# Mutating a nanobody against alkylmercury lyase

The target is alkylmercury lyase from Pseudonocardia, possibly a single domain of it.

Target sequence: MRVELLVVPNCPHENVASQRLRQALDDAGHATTPVEVRTMTAEAVAGTPEFAGSPTILLDGVDPFAEHATGPGAFSCRVYRCEAGLSGAPSTEQLRQVLRR

Starting nanobody, numbered sequentially rather than by an antibody scheme: QVQLVESGGGLVQAGDSLRLSCAASGRTVSDLNIGWFRQALGKEREFVAVIISFGDFTYYTDSVKGRFTISRDNAKNTVYLQMNSLKPEDTAVYYCARERLNGDSLYDSEKDYDYWGQGTQVTVSS

In silico complex, binder last:
């Protein structure tokens, strides 16, 4: 499984997203799967239609949260609605749910 | 360390506009996530809006979307809340606060904000 974390430069949520994603991968039995962090330029965003704001997570090239995205991808921050409130990254439980298999 | 001081509150008529200011000192406002909360008499403090330091991204509670605009003026080290089409239901003490700059924070949870201002009263008469 290929796991990518797409961020814009200096995204304040990169570290939390990475930590939650690593925890969810380990919990799902994917302890050896690396997280490939990609820092997007505006040019790269234009060429990456699956990027829906920073951070975007791709599992085998697919955004498992695409139905929660509110518009076309942009060189901007993304909002995730978690049970506890509005966050700049998916919760660890949301990530566990999308990784269940 | 940051200090925040609100100003611009007052008594207005329904349909009027007001602009609240949140002046920061001790830190550059361009490095801060600044939120506005409000507390009506007898109610719990509720989230209104936040401006995120990265990219000036903004988020609003549903009841103020389209009427309120949060913005930042780095030269004046100040965050503004422009409130248009004011309603009596907007009557409250308005507070600004710094979001803790913690990537696991919730933008709409007051528990994730520190360094609160003193508040400014907004009263909207019908």
């Amino acid at each position: 499984m290929r796991v990518e974390l797409l961020v814009v430069p200096n995204c304040p949520h990169e570290n939390v997203a990475s930590q939650r994603l690593r925890q969810a991968l380990d919990d799902a039995g994917h302890a050896t799967t690396p997280v490939e962090v990609r820092t997007m330029t505006a040019e790269a965003v234009a060429g990456t239609p699956e990027f829906a704001g920073s951070p975007t997570i791709l599992l085998d090239g697919v955004d498992p949260f695409a139905e929660h995205a509110t518009g076309p991808g942009a060189f901007s921050c993304r909002v995730y609605r978690c049970e506890a409130g509005l966050s700049g990254a998916p919760s660890t439980e949301q990530l566990r749910q999308v990784l269940r298999r | 360390q940051v200090q925040l001081v609100e100003s611009g509150g007052g008594l207005v008529q329904a349909g009027d506009s007001l602009r609240l200011s949140c002046a920061a000192s001790g830190r550059t406002v361009s490095d801060l996530n600044i939120g506005w909360f409000r507390q009506a008499l007898g109610k719990e403090r509720e989230f209104v809006a936040v401006i995120i330091s990265f990219g000036d991204f903004t988020y609003y509670t549903d009841s103020v979307k389209g009427r309120f605009t949060i913005s930042r003026d780095n030269a004046k080290n100040t965050v503004y809340l422009q409130m248009n089409s004011l309603k009596p239901e907007d009557t409250a003490v308005y507070y600004c606060a710094r979001e803790r700059l913690n990537g696991d924070s919730l933008y709409d949870s007051e528990k994730d904000y520190d360094y609160w201002g003193q508040g400014t009263q907004v009263t909207v008469s019908s």

All structures and binding changes described here were predicted by computer, and none was measured at the bench.

## The margins of CDR2 and CDR3

The first nanobody mutant, p.Ile52Ser + p.Asn102Asp, was predicted to be harmful relative to the starting design, which remained the current lead. Neither Ile52 in CDR2 nor Asn102 in CDR3 had touched the target consistently, yet the model could not place the mutant with confidence. Lost contacts do not explain this, although a smaller side chain or an added charge might have unsettled the loops.

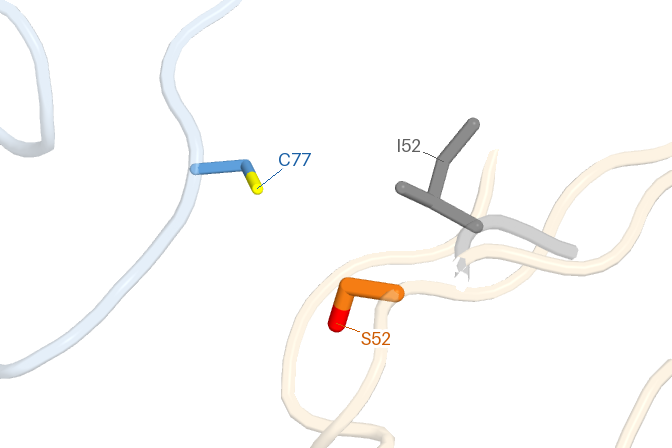
The p.Ile52Ser site near target Cys77, with the old side chain in gray, the new one in orange and the target in blue. Throughout, dashed lines are the polar contacts of just the one model drawn; the text follows the consensus of the predictions, so the two can differ.

## CDR3 along target residues 84 to 88

For p.Ser105Tyr + p.Tyr107Leu, the predicted effect was negative. Ser105 had only grazed target Leu86 and Ser87. Tyr107 had hydrogen-bonded to target His13, rested against His13, Leu86, Ser87 and Gly88, and made a backbone-to-backbone hydrogen bond with Leu86. No reliable complex emerged for the mutant. Leucine has neither tyrosine's ring nor its hydroxyl, a plausible reason for the decline, though added bulk at position 105 may have contributed.

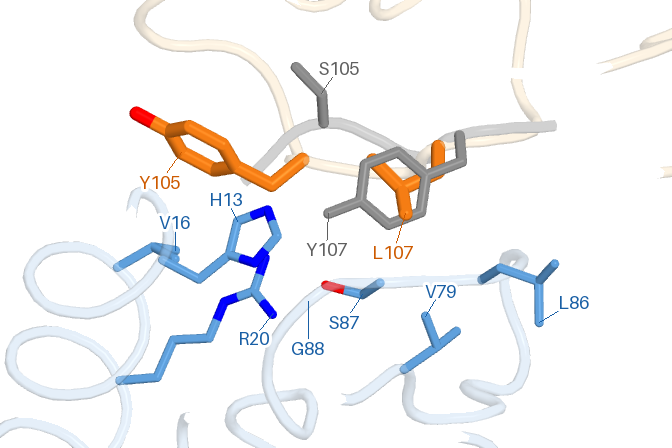
The p.Ser105Tyr + p.Tyr107Leu sites with target His13, Val16, Arg20, Val79 and Leu86 to Gly88.

The mutant p.Leu106Phe + p.Asp108Ile was far less likely to bind, by the model. Leu106 had lain against target Ala84, Gly85 and Ser87, while Asp108 had contacted target Gly85 and Leu86 and hydrogen-bonded to the Leu86 backbone. The new contacts were uncertain, but an isoleucine side chain cannot form hydrogen bonds, and a rigid phenyl ring may have fitted poorly where leucine sat.

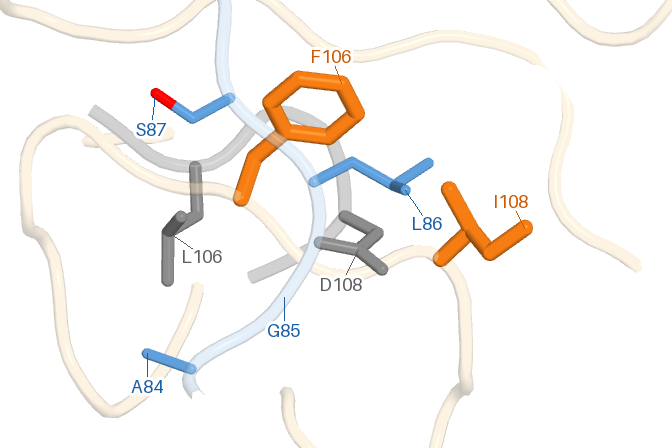
The p.Leu106Phe + p.Asp108Ile sites beside target Ala84, Gly85, Leu86 and Ser87.

The pair p.Asp104Asn + p.Leu106Ile was predicted to be damaging. Asp104 had touched target Val16, and Leu106 the stretch around target Gly85, whereas the mutant had no dependable placement. Both mutations look mild, but one removes a charge and the other moves a branch closer to the backbone. Either could have mattered.

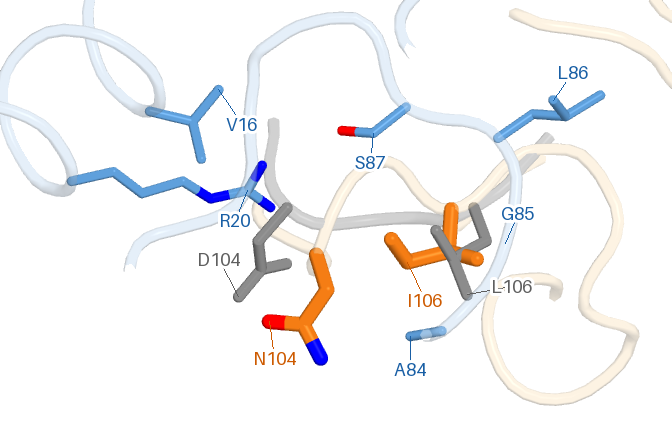
The p.Asp104Asn + p.Leu106Ile sites with target Val16, Arg20 and Ala84 to Ser87.

With p.Gly103Arg + p.Tyr107Asn, the predicted effect was strongly negative, and the binding geometry was left unresolved. Gly103 had brushed target Pro12, His13 and Val16, where there may have been little room for arginine. Asparagine at position 107 can form hydrogen bonds, but it was probably too short to span target His13 and Leu86 as tyrosine had.

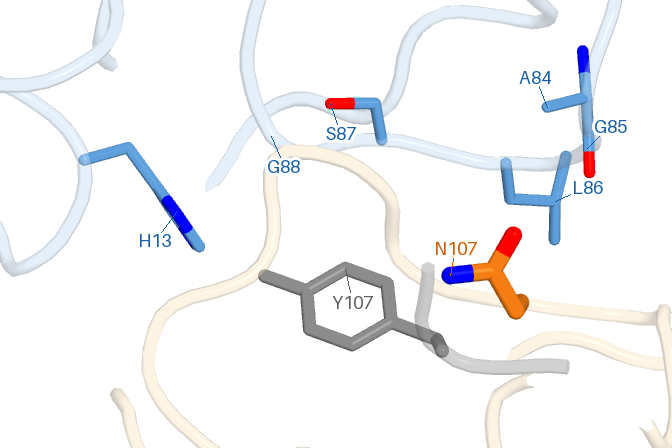
The p.Tyr107Asn site with target His13 and Ala84 to Gly88.

## The CDR2 aromatics and the CDR3 contacts

The model rated p.Phe54Ala + p.Tyr107Ile as harmful and found no convincing arrangement for it. Phe54 in CDR2 had nestled among target Val8, Asn10, Pro12 and Cys77, a patch that alanine's methyl group could hardly cover. Isoleucine, in turn, could not reproduce the Tyr107 hydrogen bond to target His13. The cost of each mutation could not be separated.

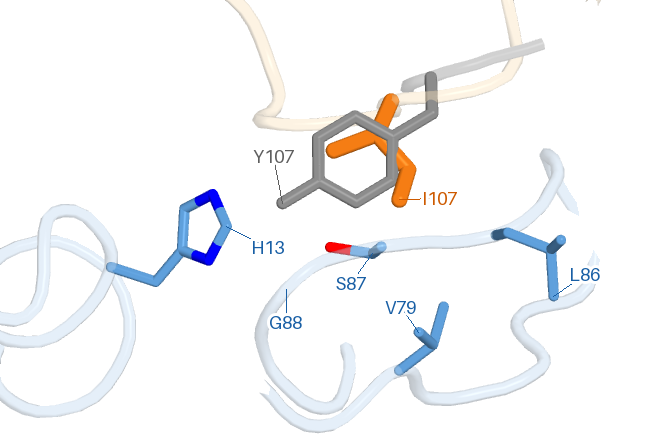
The p.Tyr107Ile site among target His13, Val79, Leu86, Ser87 and Gly88.

Next, p.Tyr59Arg + p.Asp108Asn was predicted to be severely damaging. Tyr59 in CDR2 had leaned on target Val79, and Asp108 had bonded to the backbone of target Leu86. With no trustworthy structure for the mutant, the reasons are tentative. Arginine may have been a poor neighbor for a nonpolar valine, and asparagine keeps aspartate's shape but lacks its charge.

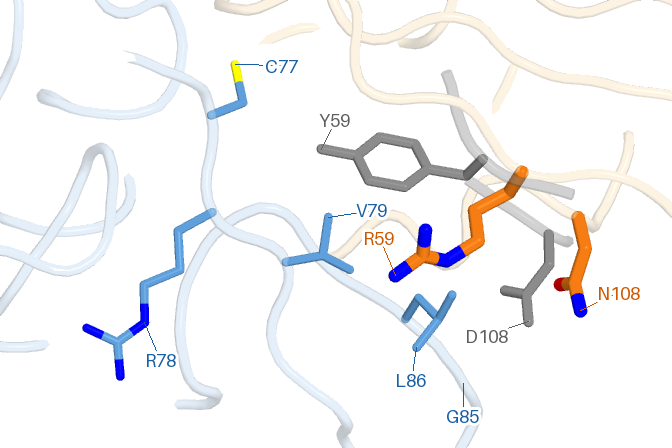
The p.Tyr59Arg + p.Asp108Asn sites with target Cys77, Arg78, Val79, Gly85 and Leu86.

At the same positions, p.Tyr59Ser + p.Asp108Gly made binding much less likely, according to the model, which could not settle on a complex. Serine removed the ring that had met target Val79, and glycine removed the side chain beside target Gly85 and Leu86. Glycine may also have made CDR3 more flexible. The starting design was still the current lead.

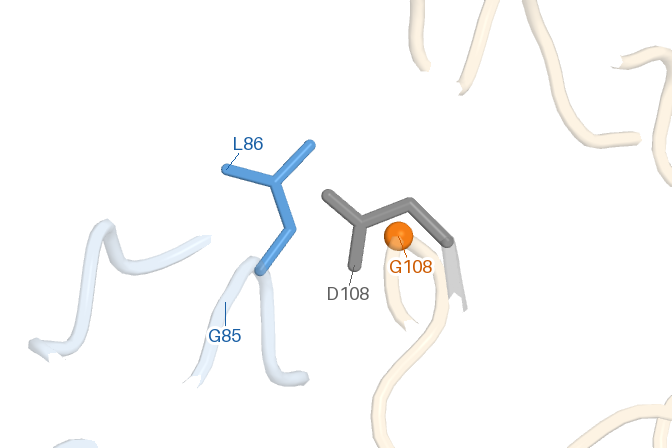
The p.Asp108Gly site next to target Gly85 and Leu86.

## Around target Pro12 and His13

For p.Ile52Leu + p.Leu101Phe, the predicted effect was positive, and this mutant became the current lead. Neither original residue had held a steady contact. Now Leu52 lightly touched target His13 and Cys77, and Phe101 in CDR3 just reached target Pro12.

Elsewhere, binder Asp104 exchanged its contact with target Val16 for a salt bridge to target Arg20, and framework Asp62 gained one to target Arg81. The hydrophobic mutations may have adjusted how the nanobody sat, letting existing charges find partners, though neither could be credited alone.

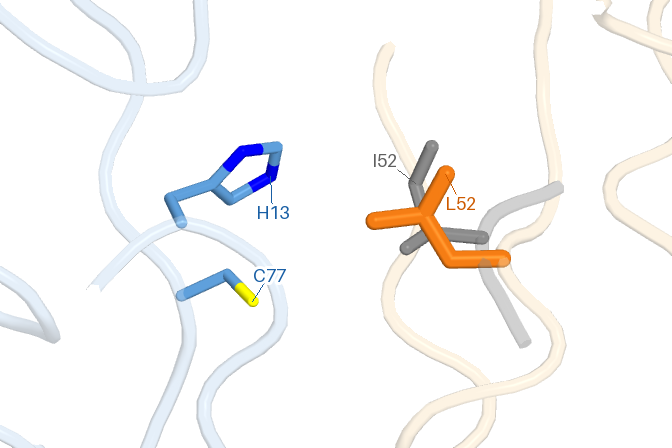
The p.Ile52Leu site with target His13 and Cys77.

On this background, p.Phe54Leu + p.Tyr107Arg was predicted to be very harmful. In the current lead, Phe54 covered target Val8, Asn10, Cys11, Pro12 and Cys77, and Tyr107 retained its bonds to target His13 and Leu86. The mutant could not be positioned reliably. Both replacements are sizeable, so the result suggests that at least one site needed an aromatic ring more than simple bulk.

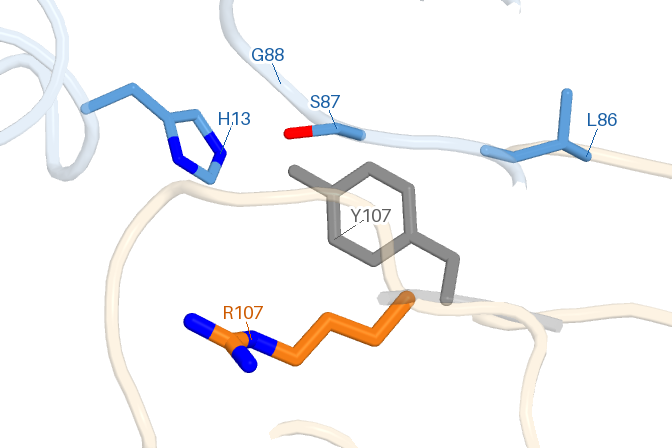
The p.Tyr107Arg mutation laid onto the earlier design's pose, with target His13, Leu86, Ser87 and Gly88.

## Around target Ser76, Val79 and Leu86

The mutant p.Gly55Ala + p.Ser109Asn was far more likely to bind, by the model, and took over as the current lead. Gly55 in CDR2 had made no consistent contact, and Ala55 only skimmed target Ser76. Position 109 in CDR3 had no steady partner before or after, while framework Phe47 gained a contact with target Leu86.

These modest differences do not account for so large a gain. Alanine restricts the backbone more than glycine and might have steadied CDR2, but Asn109 could equally have influenced CDR3.

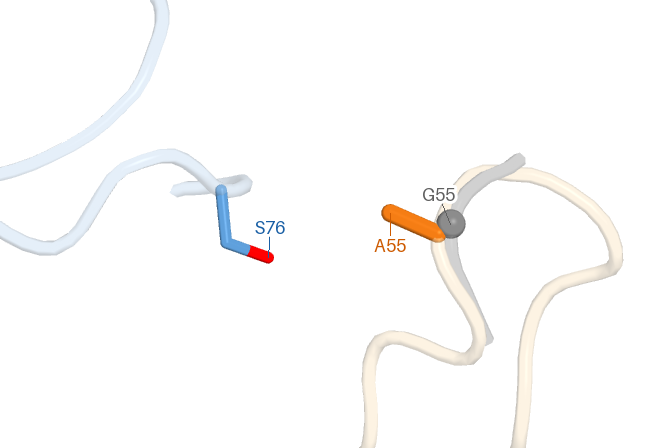
The p.Gly55Ala site beside target Ser76.

Adding p.Phe57Leu + p.Asp108Asn had a strongly negative predicted effect and left no credible binding mode. Phe57 in CDR2 had lain across target Cys77 and Val79, where leucine would offer less flat surface. Asp108 had still been bonded to the backbone of target Leu86. Asparagine there had now fared badly alongside two different mutations, which cast suspicion on it without isolating its effect.

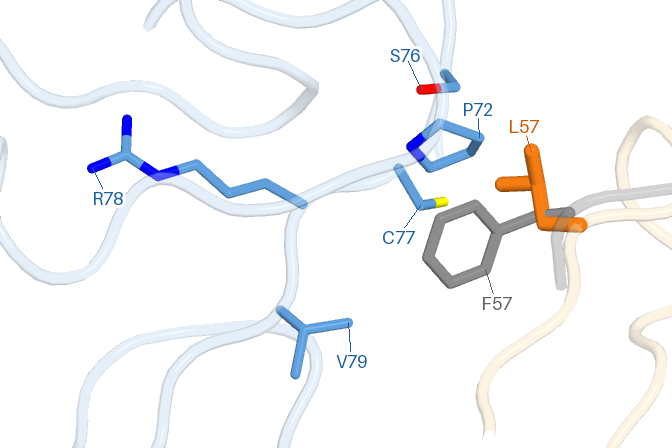
The p.Phe57Leu site with target Pro72 and Ser76 to Val79.

The combination p.Phe57Ile + p.Tyr107Asn was predicted to be highly damaging. It removed the ring facing target Cys77 and Val79, along with the tyrosine that now touched target Val79, Leu86 and Gly88 and bonded to target His13. The new contacts could not be established, but shrinking both residues plausibly weakened the packing around target Val79 from both loops.

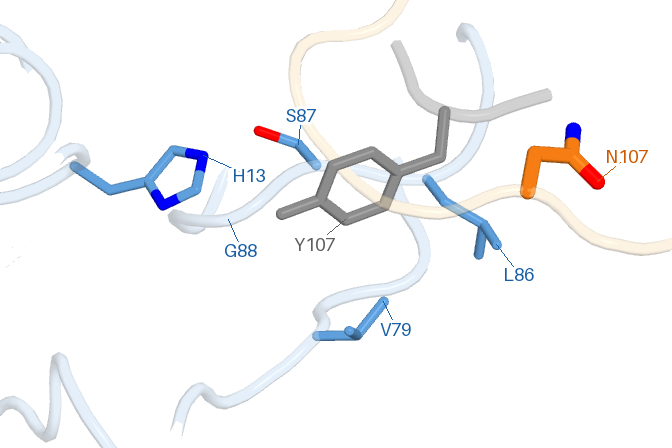
The p.Tyr107Asn site among target His13, Val79, Leu86, Ser87 and Gly88.

## The start of CDR3

The model rated p.Glu99Phe + p.Phe101Leu as helpful, making it the current lead. Position 101 thereby returned to its original leucine, which touched target Pro12, where Phe101 had by then been contacting both Pro12 and His13. Neither Glu99 nor Phe99 engaged the target steadily, and binder Tyr107 shifted a contact from target Gly88 to Ser87.

The contacts offer no clear explanation. Replacing a charge with a ring at position 99 may have supported the loop internally. Evidently Phe101 was not required in this setting, even though it had arrived in a favorable pair.

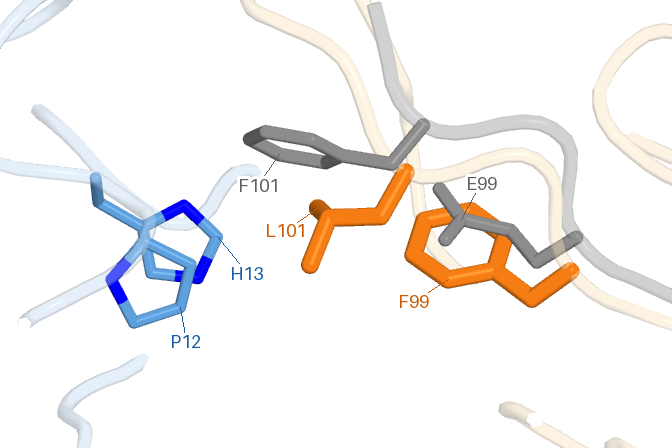
The p.Glu99Phe + p.Phe101Leu sites with target Pro12 and His13.

## Binder Tyr59 and target Arg81

With p.Tyr59Ile + p.Tyr107Ser, the nanobody was much less likely to bind, by the model, and its position on the target became uncertain. In the current lead, both tyrosines rested on target Val79 and Leu86, with Tyr59 hydrogen-bonded to target Arg81 and Tyr107 to target His13. Isoleucine offers only nonpolar surface and serine only a short-reaching hydroxyl, so each probably supplied just part of what tyrosine had.

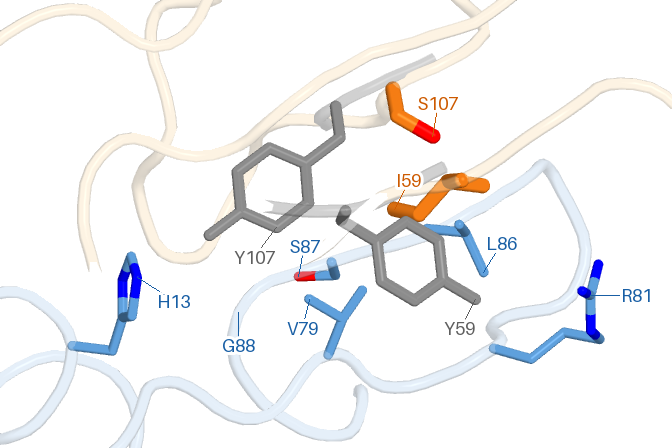
The p.Tyr59Ile + p.Tyr107Ser sites with target His13, Val79, Arg81 and Leu86 to Gly88.

The predicted effect of p.Tyr59Leu + p.Asp108Thr was strongly negative. Leu59 still touched target Val79 and Leu86 but lost the hydrogen bond to target Arg81. Thr108 kept the packing on target Leu86 and the bond to its backbone, but no longer met target Gly85. Binder Phe47 also lost target Leu86, and binder Tyr107 lost target Val79.

A potentially repulsive approach between binder Lys65 and target Arg81 disappeared too, without rescuing the mutant. Retaining the backbone bond and some packing was apparently not enough to preserve the wider fit.

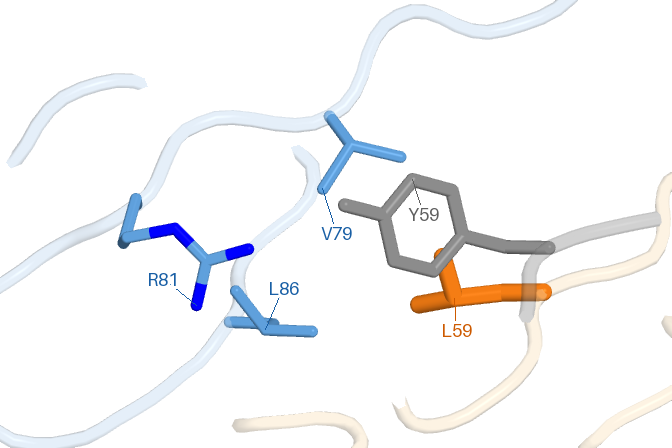
The p.Tyr59Leu site with target Val79, Arg81 and Leu86.

## The whole interface

The best design carried p.Ile52Leu + p.Gly55Ala + p.Glu99Phe + p.Ser109Asn. By the model, it was far more likely to bind than the starting nanobody, and its interface was predicted with confidence.

Final sequence: QVQLVESGGGLVQAGDSLRLSCAASGRTVSDLNIGWFRQALGKEREFVAVILSFADFTYYTDSVKGRFTISRDNAKNTVYLQMNSLKPEDTAVYYCARFRLNGDSLYDNEKDYDYWGQGTQVTVSS

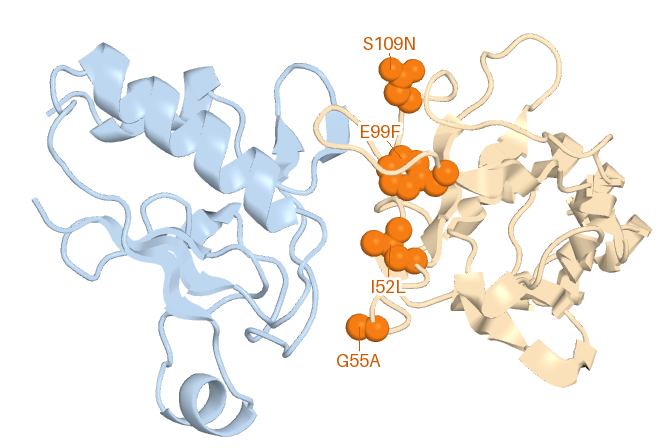
The final complex, with the target in pale blue, the binder in pale orange and side chains that differ from the start as orange spheres.

In CDR3, the predictions favor a tyrosine at 107 that bonds to target His13 and pairs with the target Leu86 backbone. They favor flanking it with an aliphatic Leu106 and a short, acidic Asp108 along target residues 84 to 87. In CDR2 they favor aromatic rings: Phe54 on the patch around target Pro12, Phe57 over target Cys77 and Val79, and Tyr59 reaching target Val79, Leu86 and Arg81. Around this core, acidic Asp62 and Asp104 pair with target Arg81 and Arg20, while hydrophobic Phe47 and Leu101 meet target Leu86 and Pro12, respectively.

The predictions argue against replacing the contacting CDR aromatics with aliphatic, small or charged residues, and against giving up Asp108. Because all mutations came in pairs, these single-position preferences remain inferences. What the predictions favor most is keeping the core intact and varying positions with little direct contact, as with Leu52, Ala55, Phe99 and Asn109, while avoiding the polar Ser52 and Asp102 combination.